# Nanobody changes against a Campylobacter phosphopantetheinyl transferase

The nanobody covered a surface of the target, a phosphopantetheinyl transferase family protein from Campylobacter, where hydrophobic helical residues lay beside strands carrying lysines and nonpolar side chains. Every structure and shift in binding described here came from computation, and none was observed in an experiment.

Target sequence: MPKFALFITTKALHSFNLYKSDKRRLKKYPNLKYQSGFLLSRSLKWQFKLKDKICISHKKDICVIARSKRKIGIDIEELKERNFGAVMDFCFSNDEKNLVKNADDKLLAFYQIYTTKEAFIKLQNLGFSHLQSVNFNAILNRMKTKHITYKNFLITIVYKGK

Starting nanobody: QVQLQESGGGLVQAGGSLRLSCTTSGFTFGTNYLSWFRQAPGEEREFVGEILWVVGVTRYADSVKGRFTISRDNAKNTFYLQMNSLKTEDTAVYYCAREAPINPYLISDEYDPWGQGTQVTVSS

Predicted starting complex, target first:
């Protein structure tokens, strides 16, 4: 029995409808109609009838949606080189920094930890300011996680196993 | 195409130690969970432990916690099960397995591929 469903797109449909809440949001913020993240996610929502029980993430021209009857979180990030020091000082605990330091592939380790924490924060309906307060090892002890490499991106899903 | 191969099984006396290896040919493990399972005659396969390859975080079944350790060697595309303080109830065929690929409509806690298994026998 599947624990969740995952939907991925890189292209919006030429034509699609919006749910009422999305229509209201577009009326408030008309420039959303030009933003790829909005177009991709709402196209995907319409195509698969994904009204509720979902978590959405997008990066560049890729949008992912996870759907589950239970709580679920999803995050997608591009696997690119960057100065991780400042981000880790702000977002990671010392034990998480040590996991990255000790990994052979430090870039992949950073993103695996980062996307897991972000996905969990979304699952809990917490804001970005909670990244320091959630811990990667604690998440792995409480939750199931899935990691998918798609092109040069990492997708992480956090969900309850039982 | 993708294969896992266990080695290092054998006969050992209770209280002894044994190290199992699981090696792949043809790819690196990447972001996968990699797991050890065991199956005694007449029993279902039982989870032993897992490692999240890139970050090296491990988790173990309660029955082996403190006695078994999982590690990996990226250069050799190999991960290991170090079994210490072995008991007769640890006697089983041990399998390594990789977390199965994601299918958008069939996402579960499945494993693919599985190794062929290696016998561990702990004598009293």
């Amino acid at each position: 029995m599947p624990k969740f469903a995952l939907f991925i797109t890189t292209k919006a449909l030429h034509s699609f409808n919006l749910y009422k809440s999305d229509k209201r949001r577009l009326k408030k913020y008309p420039n959303l109609k030009y933003q790829s993240g909005f177009l991709l996610s709402r196209s995907l929502k319409w195509q698969f009838k994904l009204k509720d029980k979902i978590c959405i993430s997008h990066k560049k021209d890729i949008c992912v949606i996870a759907r589950s009857k239970r709580k679920i979180g999803i995050d997608i990030e591009e696997l690119k080189e960057r100065n991780f020091g400042a981000v880790m000082d702000f977002c990671f605990s010392n034990d998480e920094k040590n996991l990255v330091k000790n990994a052979d592939d430090k870039l992949l380790a950073f993103y695996q930890i980062y996307t897991t924490k972000e996905a969990f924060i979304k699952l809990q309906n917490l804001g970005f300011s909670h990244l320091q307060s959630v811990n990667f090892n604690a998440i792995l002890n409480r939750m199931k996680t899935k990691h998918i490499t798609y092109k040069n991106f990492l997708i992480t899903i956090v969900y309850k196993g039982k | 195409q993708v294969q896992l191969q266990e080695s290092g099984g054998g006969l050992v006396q209770a209280g002894g130690s044994l190290r199992l290896s699981c090696t792949t040919s043809g790819f690196t493990f990447g972001t996968n969970y990699l797991s050890w399972f065991r199956q005694a005659p007449g029993e279902e396969r039982e989870f032993v432990g897992e490692i999240l390859w890139v970050v090296g975080v491990t988790r173990y079944a309660d029955s082996v916690k403190g006695r078994f350790t999982i590690s990996r060697d990226n250069a050799k595309n190999t991960f290991y099960l170090q079994m210490n303080s072995l008991k007769t109830e640890d006697t089983a065929v041990y399998y390594c397995a990789r977390e199965a690929p994601i299918n958008p409509y069939l996402i579960s806690d499945e494993y693919d591929p599985w190794g062929q298994g290696t016998q561990v026998t702990v004598s009293s």

Numbering is sequential along each chain and follows no antibody scheme. At the start, CDR2 rested on the helices, CDR3 ran along the strands around target K3 and K146, and CDR1 touched both regions.

## Design 1: L52→P/V54→M/V55→E

With L52→P/V54→M/V55→E in CDR2, the nanobody was predicted to bind far worse than the starting design. Binder V54 had rested against target L108 and A109, and binder V55 against target A109, I113 and F136, while binder L52 only grazed the surface. No reliable pose emerged. A charge on this hydrophobic patch or a proline distorting the loop could have been responsible, but the changes were not separated.

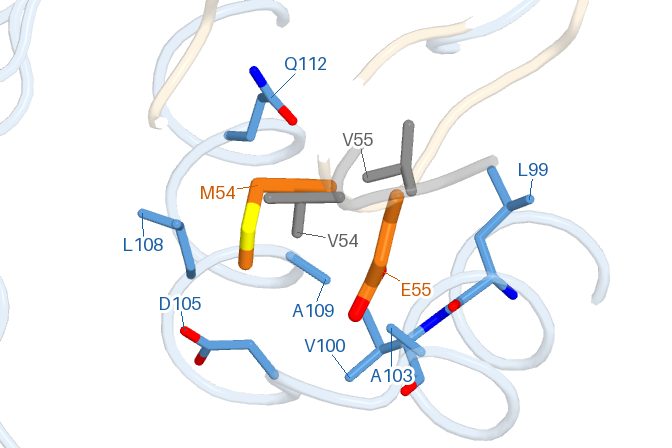
V55→E and V54→M laid onto the earlier pose near target L108, A109 and Q112, with old side chains gray, new ones orange and target residues blue. Here and below, any dashes link polar atoms that lie close in one sampled model; the description keeps to bonds found in a majority of the models.

## Design 2: D109→T

D109→T in CDR3 was predicted to bind about as well as the starting design, which stayed the best so far. The aspartate had formed salt bridges with target K3 and K144 and a hydrogen bond to target Y159, whereas threonine made no lasting contact. Other contacts shifted too, and new packing of binder I102 against target F4 and L6 may have offset the losses.

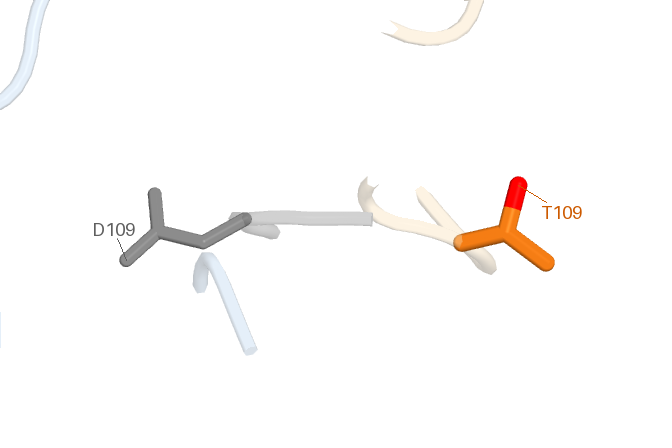
D109→T, with the old binder laid onto the new pose and no target residue near enough to draw.

## Design 3: I102→L

I102→L in CDR3 left predicted binding essentially unchanged and was not kept. Leucine lay against target K146 and I148 just as isoleucine had, suggesting that the site accepted either shape at this size.

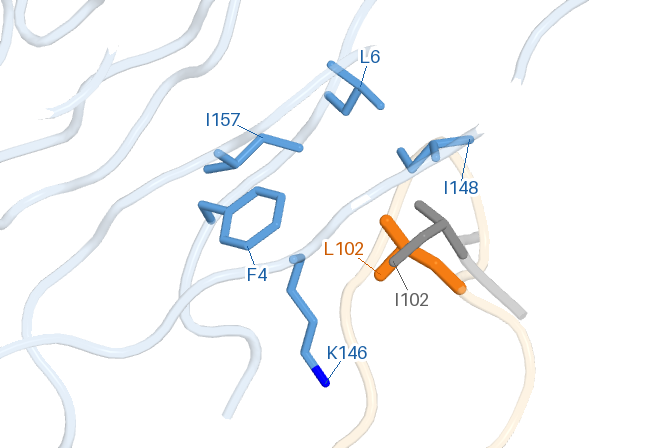
I102→L beside target F4, L6, K146 and I148.

## Design 4: G30→R/I107→V/S108→T

G30→R/I107→V/S108→T was expected to be a stronger binder than the starting design and became the best design so far. In CDR1, where glycine had made no stable contact, R30 formed a salt bridge with target D105 and leaned on target L108.

In CDR3, V107 gave up isoleucine's packing against target L6 but extended its backbone pairing from target K3 to F4. Binder T108 lost serine's backbone hydrogen bond to target K146, and backbone pairing with target L6 passed from binder P104 to Y105. The new charge pair or the adjusted strand pairing may have helped, though no single change could be credited.

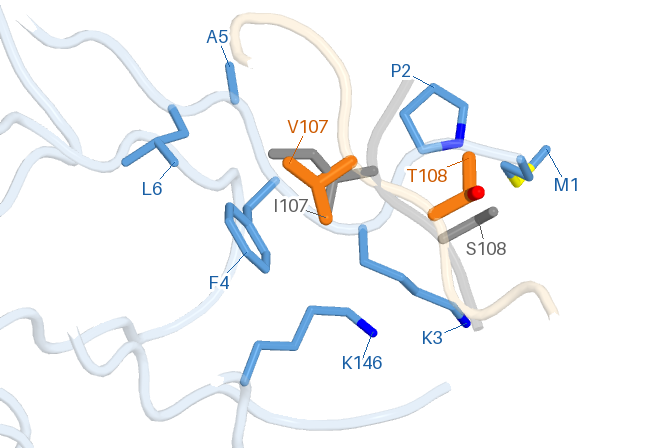
I107→V and S108→T beside target K3, F4, L6 and K146.

## Design 5: Y105→F

Y105→F in CDR3 was predicted to bind worse than design 4. Phenylalanine preserved the backbone bond to target L6 and the packing against target F7, but lost tyrosine's contact with target F48. The hydroxyl may have provided the reach or ring position needed to meet that residue.

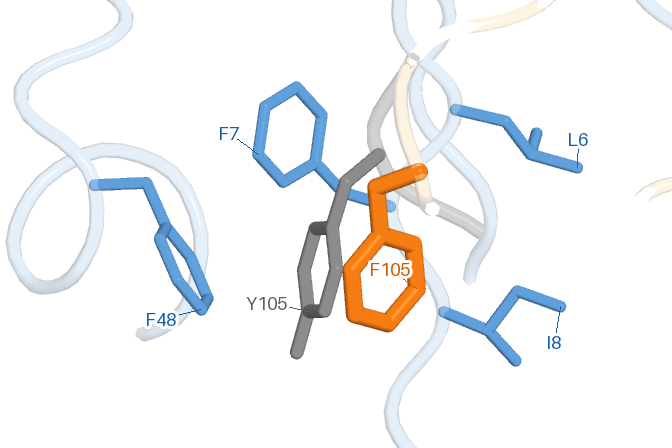
Y105→F near target L6, F7, I8 and F48.

## Design 6: L52→Y/R59→Y/Y105→I

L52→Y/R59→Y/Y105→I was expected to be a much weaker binder than design 4, and it could not be placed reliably on the target. In CDR2, L52 had touched target Q112 and H147, and binder R59 had sat near the like charge of target K144. Any relief of that repulsion was perhaps outweighed by crowding at binder position 52 or loss of the ring against target F7 and F48.

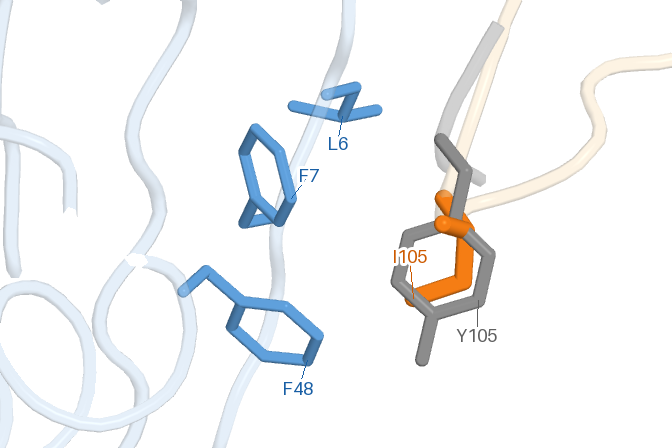
Y105→I with target L6, F7 and F48.

## Design 7: Y33→F/E99→L/T108→N

The Y33→F/E99→L/T108→N nanobody was predicted to bind far worse than design 4, with no dependable pose. The changes removed the CDR1 hydroxyl available to bond with target T145 and the CDR3 carboxylate paired with target K146. Binder T108 had only brushed the target, so the polar losses seemed the likelier cause, although neither was tested alone.

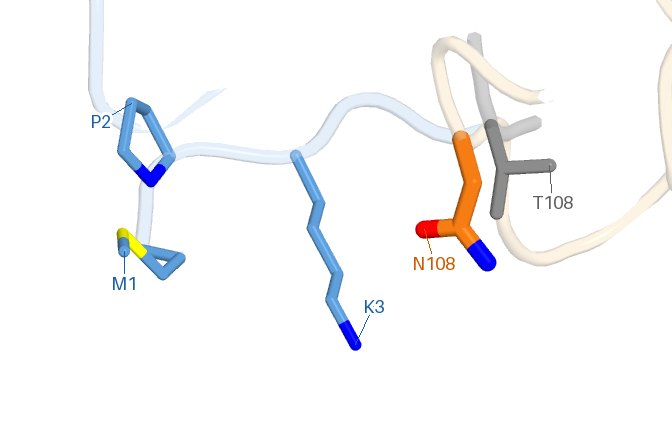
T108→N near target M1, P2 and K3.

## Design 8: V107→D

V107→D was expected to make a weaker binder than design 4. Valine had paired its backbone with target K3 and F4 and nestled against target F4 and K146, whereas aspartate only skimmed the target's N terminus. Binder Y105 also lost its hold on target L6, F7 and F48. A charge in this nonpolar niche probably displaced the neighbouring stretch of CDR3.

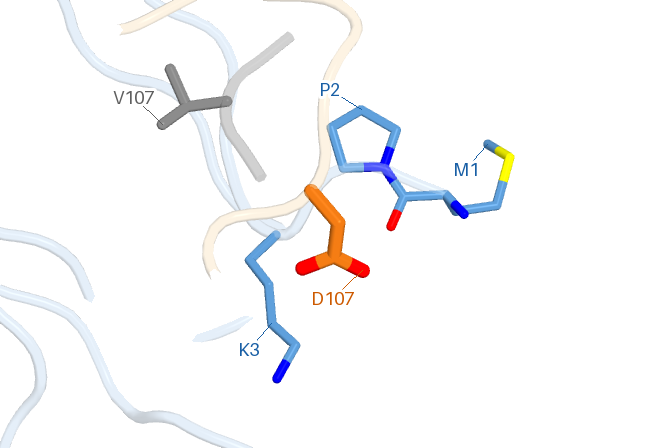
V107→D near target M1, P2 and K3, with the old binder laid onto the new pose.

## Design 9: D109→Q

D109→Q was predicted to bind worse than design 4. There, aspartate had formed salt bridges with target K144 and K146 and a hydrogen bond to target Y159. Glutamine held no steady contact, and binder V107 lost its backbone bond to target K3. Since threonine had been tolerated in the starting design, the cost of removing this charge apparently depended on the replacement or the surrounding loop.

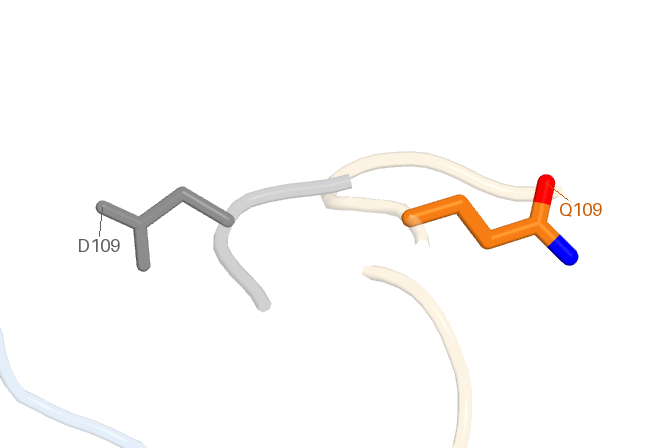
D109→Q, with the old binder laid onto the new pose and no target residue within drawing distance.

## Design 10: P104→Q/Y105→V/D109→T

P104→Q/Y105→V/D109→T was expected to be a far weaker binder than design 4 and gave no trustworthy pose. Binder P104 had made only glancing contact, but Y105 had engaged the target's aromatic residues and D109 its lysines. Losing both side chains together may have left CDR3 with too little support.

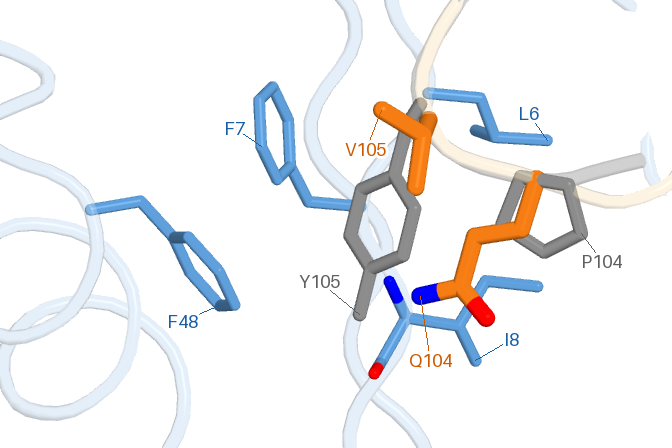
Y105→V and P104→Q beside target L6, F7, I8 and F48.

## Design 11: T31→N

T31→N in CDR1 was predicted to bind better than design 4 and was carried forward. Threonine had rested against target L108 and H147. Asparagine kept the histidine contact and hydrogen-bonded to target Q112 and T149, so its amide, both a donor and an acceptor, seemed to suit this polar spot. Binder R59 also gained contact with target L140.

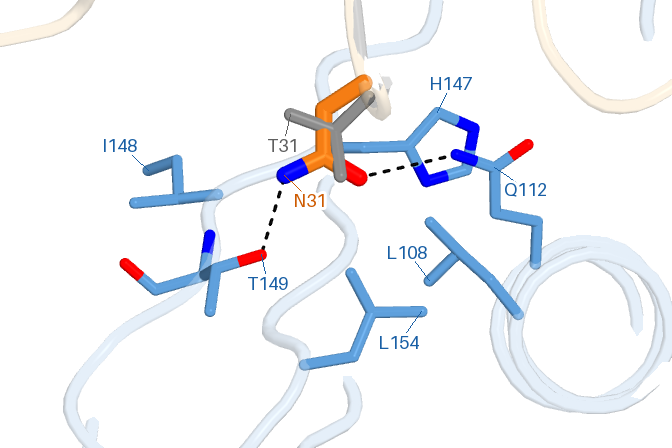
T31→N among target L108, Q112, H147 and T149.

## Design 12: I102→V

With I102→V, the nanobody was expected to be a stronger binder than design 11, making it the best design so far. Valine still met target K146 and I148. Binder P104 settled against target L6, while binder R59 let go of target L140. The smaller side chain may have let CDR3 sit closer, but the contacts did not clearly explain the gain.

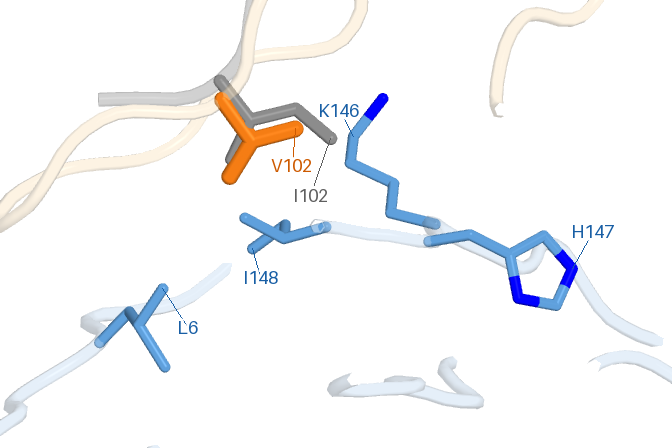
I102→V next to target L6, K146, H147 and I148.

## Design 13: V102→A

V102→A was predicted to bind far worse than design 12. Alanine reached target I148 but no longer target K146, which also lost its salt bridge with binder D109. Binder P104 and L106 came away from target L6 and P2, respectively. Taken with isoleucine and leucine, this suggested that valine supplied just enough bulk to support the loop.

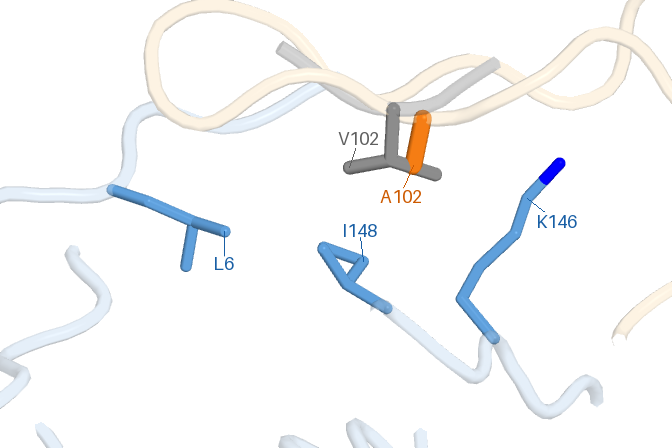
V102→A with target L6, K146 and I148.

## Design 14: Y33→W

Y33→W in CDR1 was predicted to bind better than design 12 and was kept. Like tyrosine, tryptophan hydrogen-bonded to target T145, but it also bonded to that residue's backbone and covered target L140. Binder R59 gained hydrogen bonds to the backbone of target L140 and M143. The indole probably helped by offering a broader nonpolar face while retaining a donor.

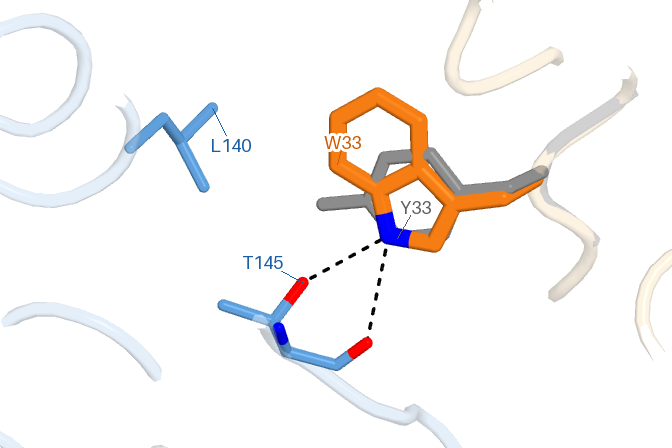
Y33→W beside target L140 and T145.

## Design 15: P104→L

P104→L in CDR3 was expected to be a weaker binder than design 14 and was dropped. Proline had touched target I8, and leucine reached both target L6 and I8, so the contacts did not account for the result. Proline's rigidity may have mattered more than added packing.

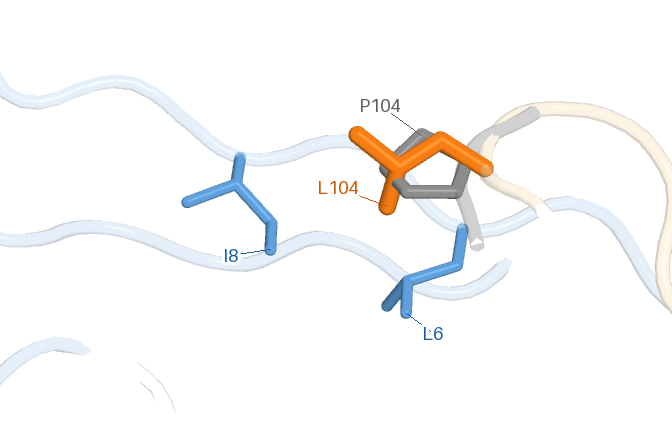
P104→L near target L6 and I8.

## The final design: G30→R/T31→N/Y33→W/I102→V/I107→V/S108→T

Design 14 was the best overall. It had a confidently modelled interface and was predicted to bind far better than the starting nanobody.

Final sequence: QVQLQESGGGLVQAGGSLRLSCTTSGFTFRNNWLSWFRQAPGEEREFVGEILWVVGVTRYADSVKGRFTISRDNAKNTFYLQMNSLKTEDTAVYYCAREAPVNPYLVTDEYDPWGQGTQVTVSS

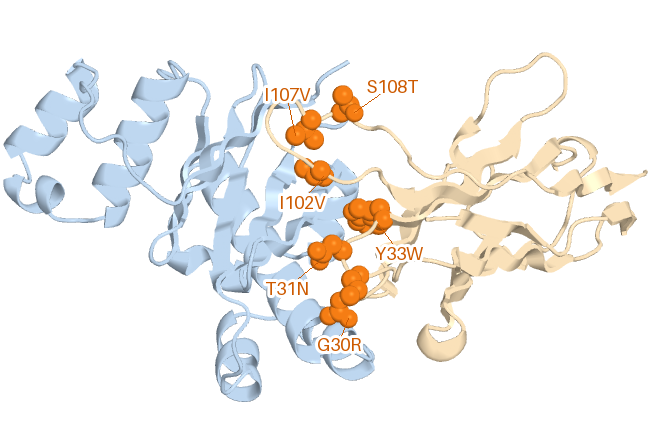
The final complex, with the target pale blue, the binder pale orange and side chains that differ from the start as orange spheres.

## What this target wanted from a binder

Along the strands, the predictions favored a CDR3 that paired its backbone with target K3, F4 and L6. The preferred loop had valines at 102 and 107, proline at 104 and tyrosine at 105, with acidic E99 and D109 facing the target's lysines.

In CDR1, they favored an amide at 31 for target Q112 and T149, and a large aromatic donor at 33 for target L140 and T145. Binder R30 and T108 arrived only in combination, and the arginine's salt bridge was absent from the final model. Nonpolar CDR2 residues V54, V55 and V57 covered the helices.

The predictions argued against alanine at binder position 102, leucine at 104, phenylalanine at 105, aspartate at 107 and glutamine at 109. They also strongly disfavored the combinations that put proline and an acid into CDR2, removed the ring at 105, or stripped the polar groups from 33 and 99.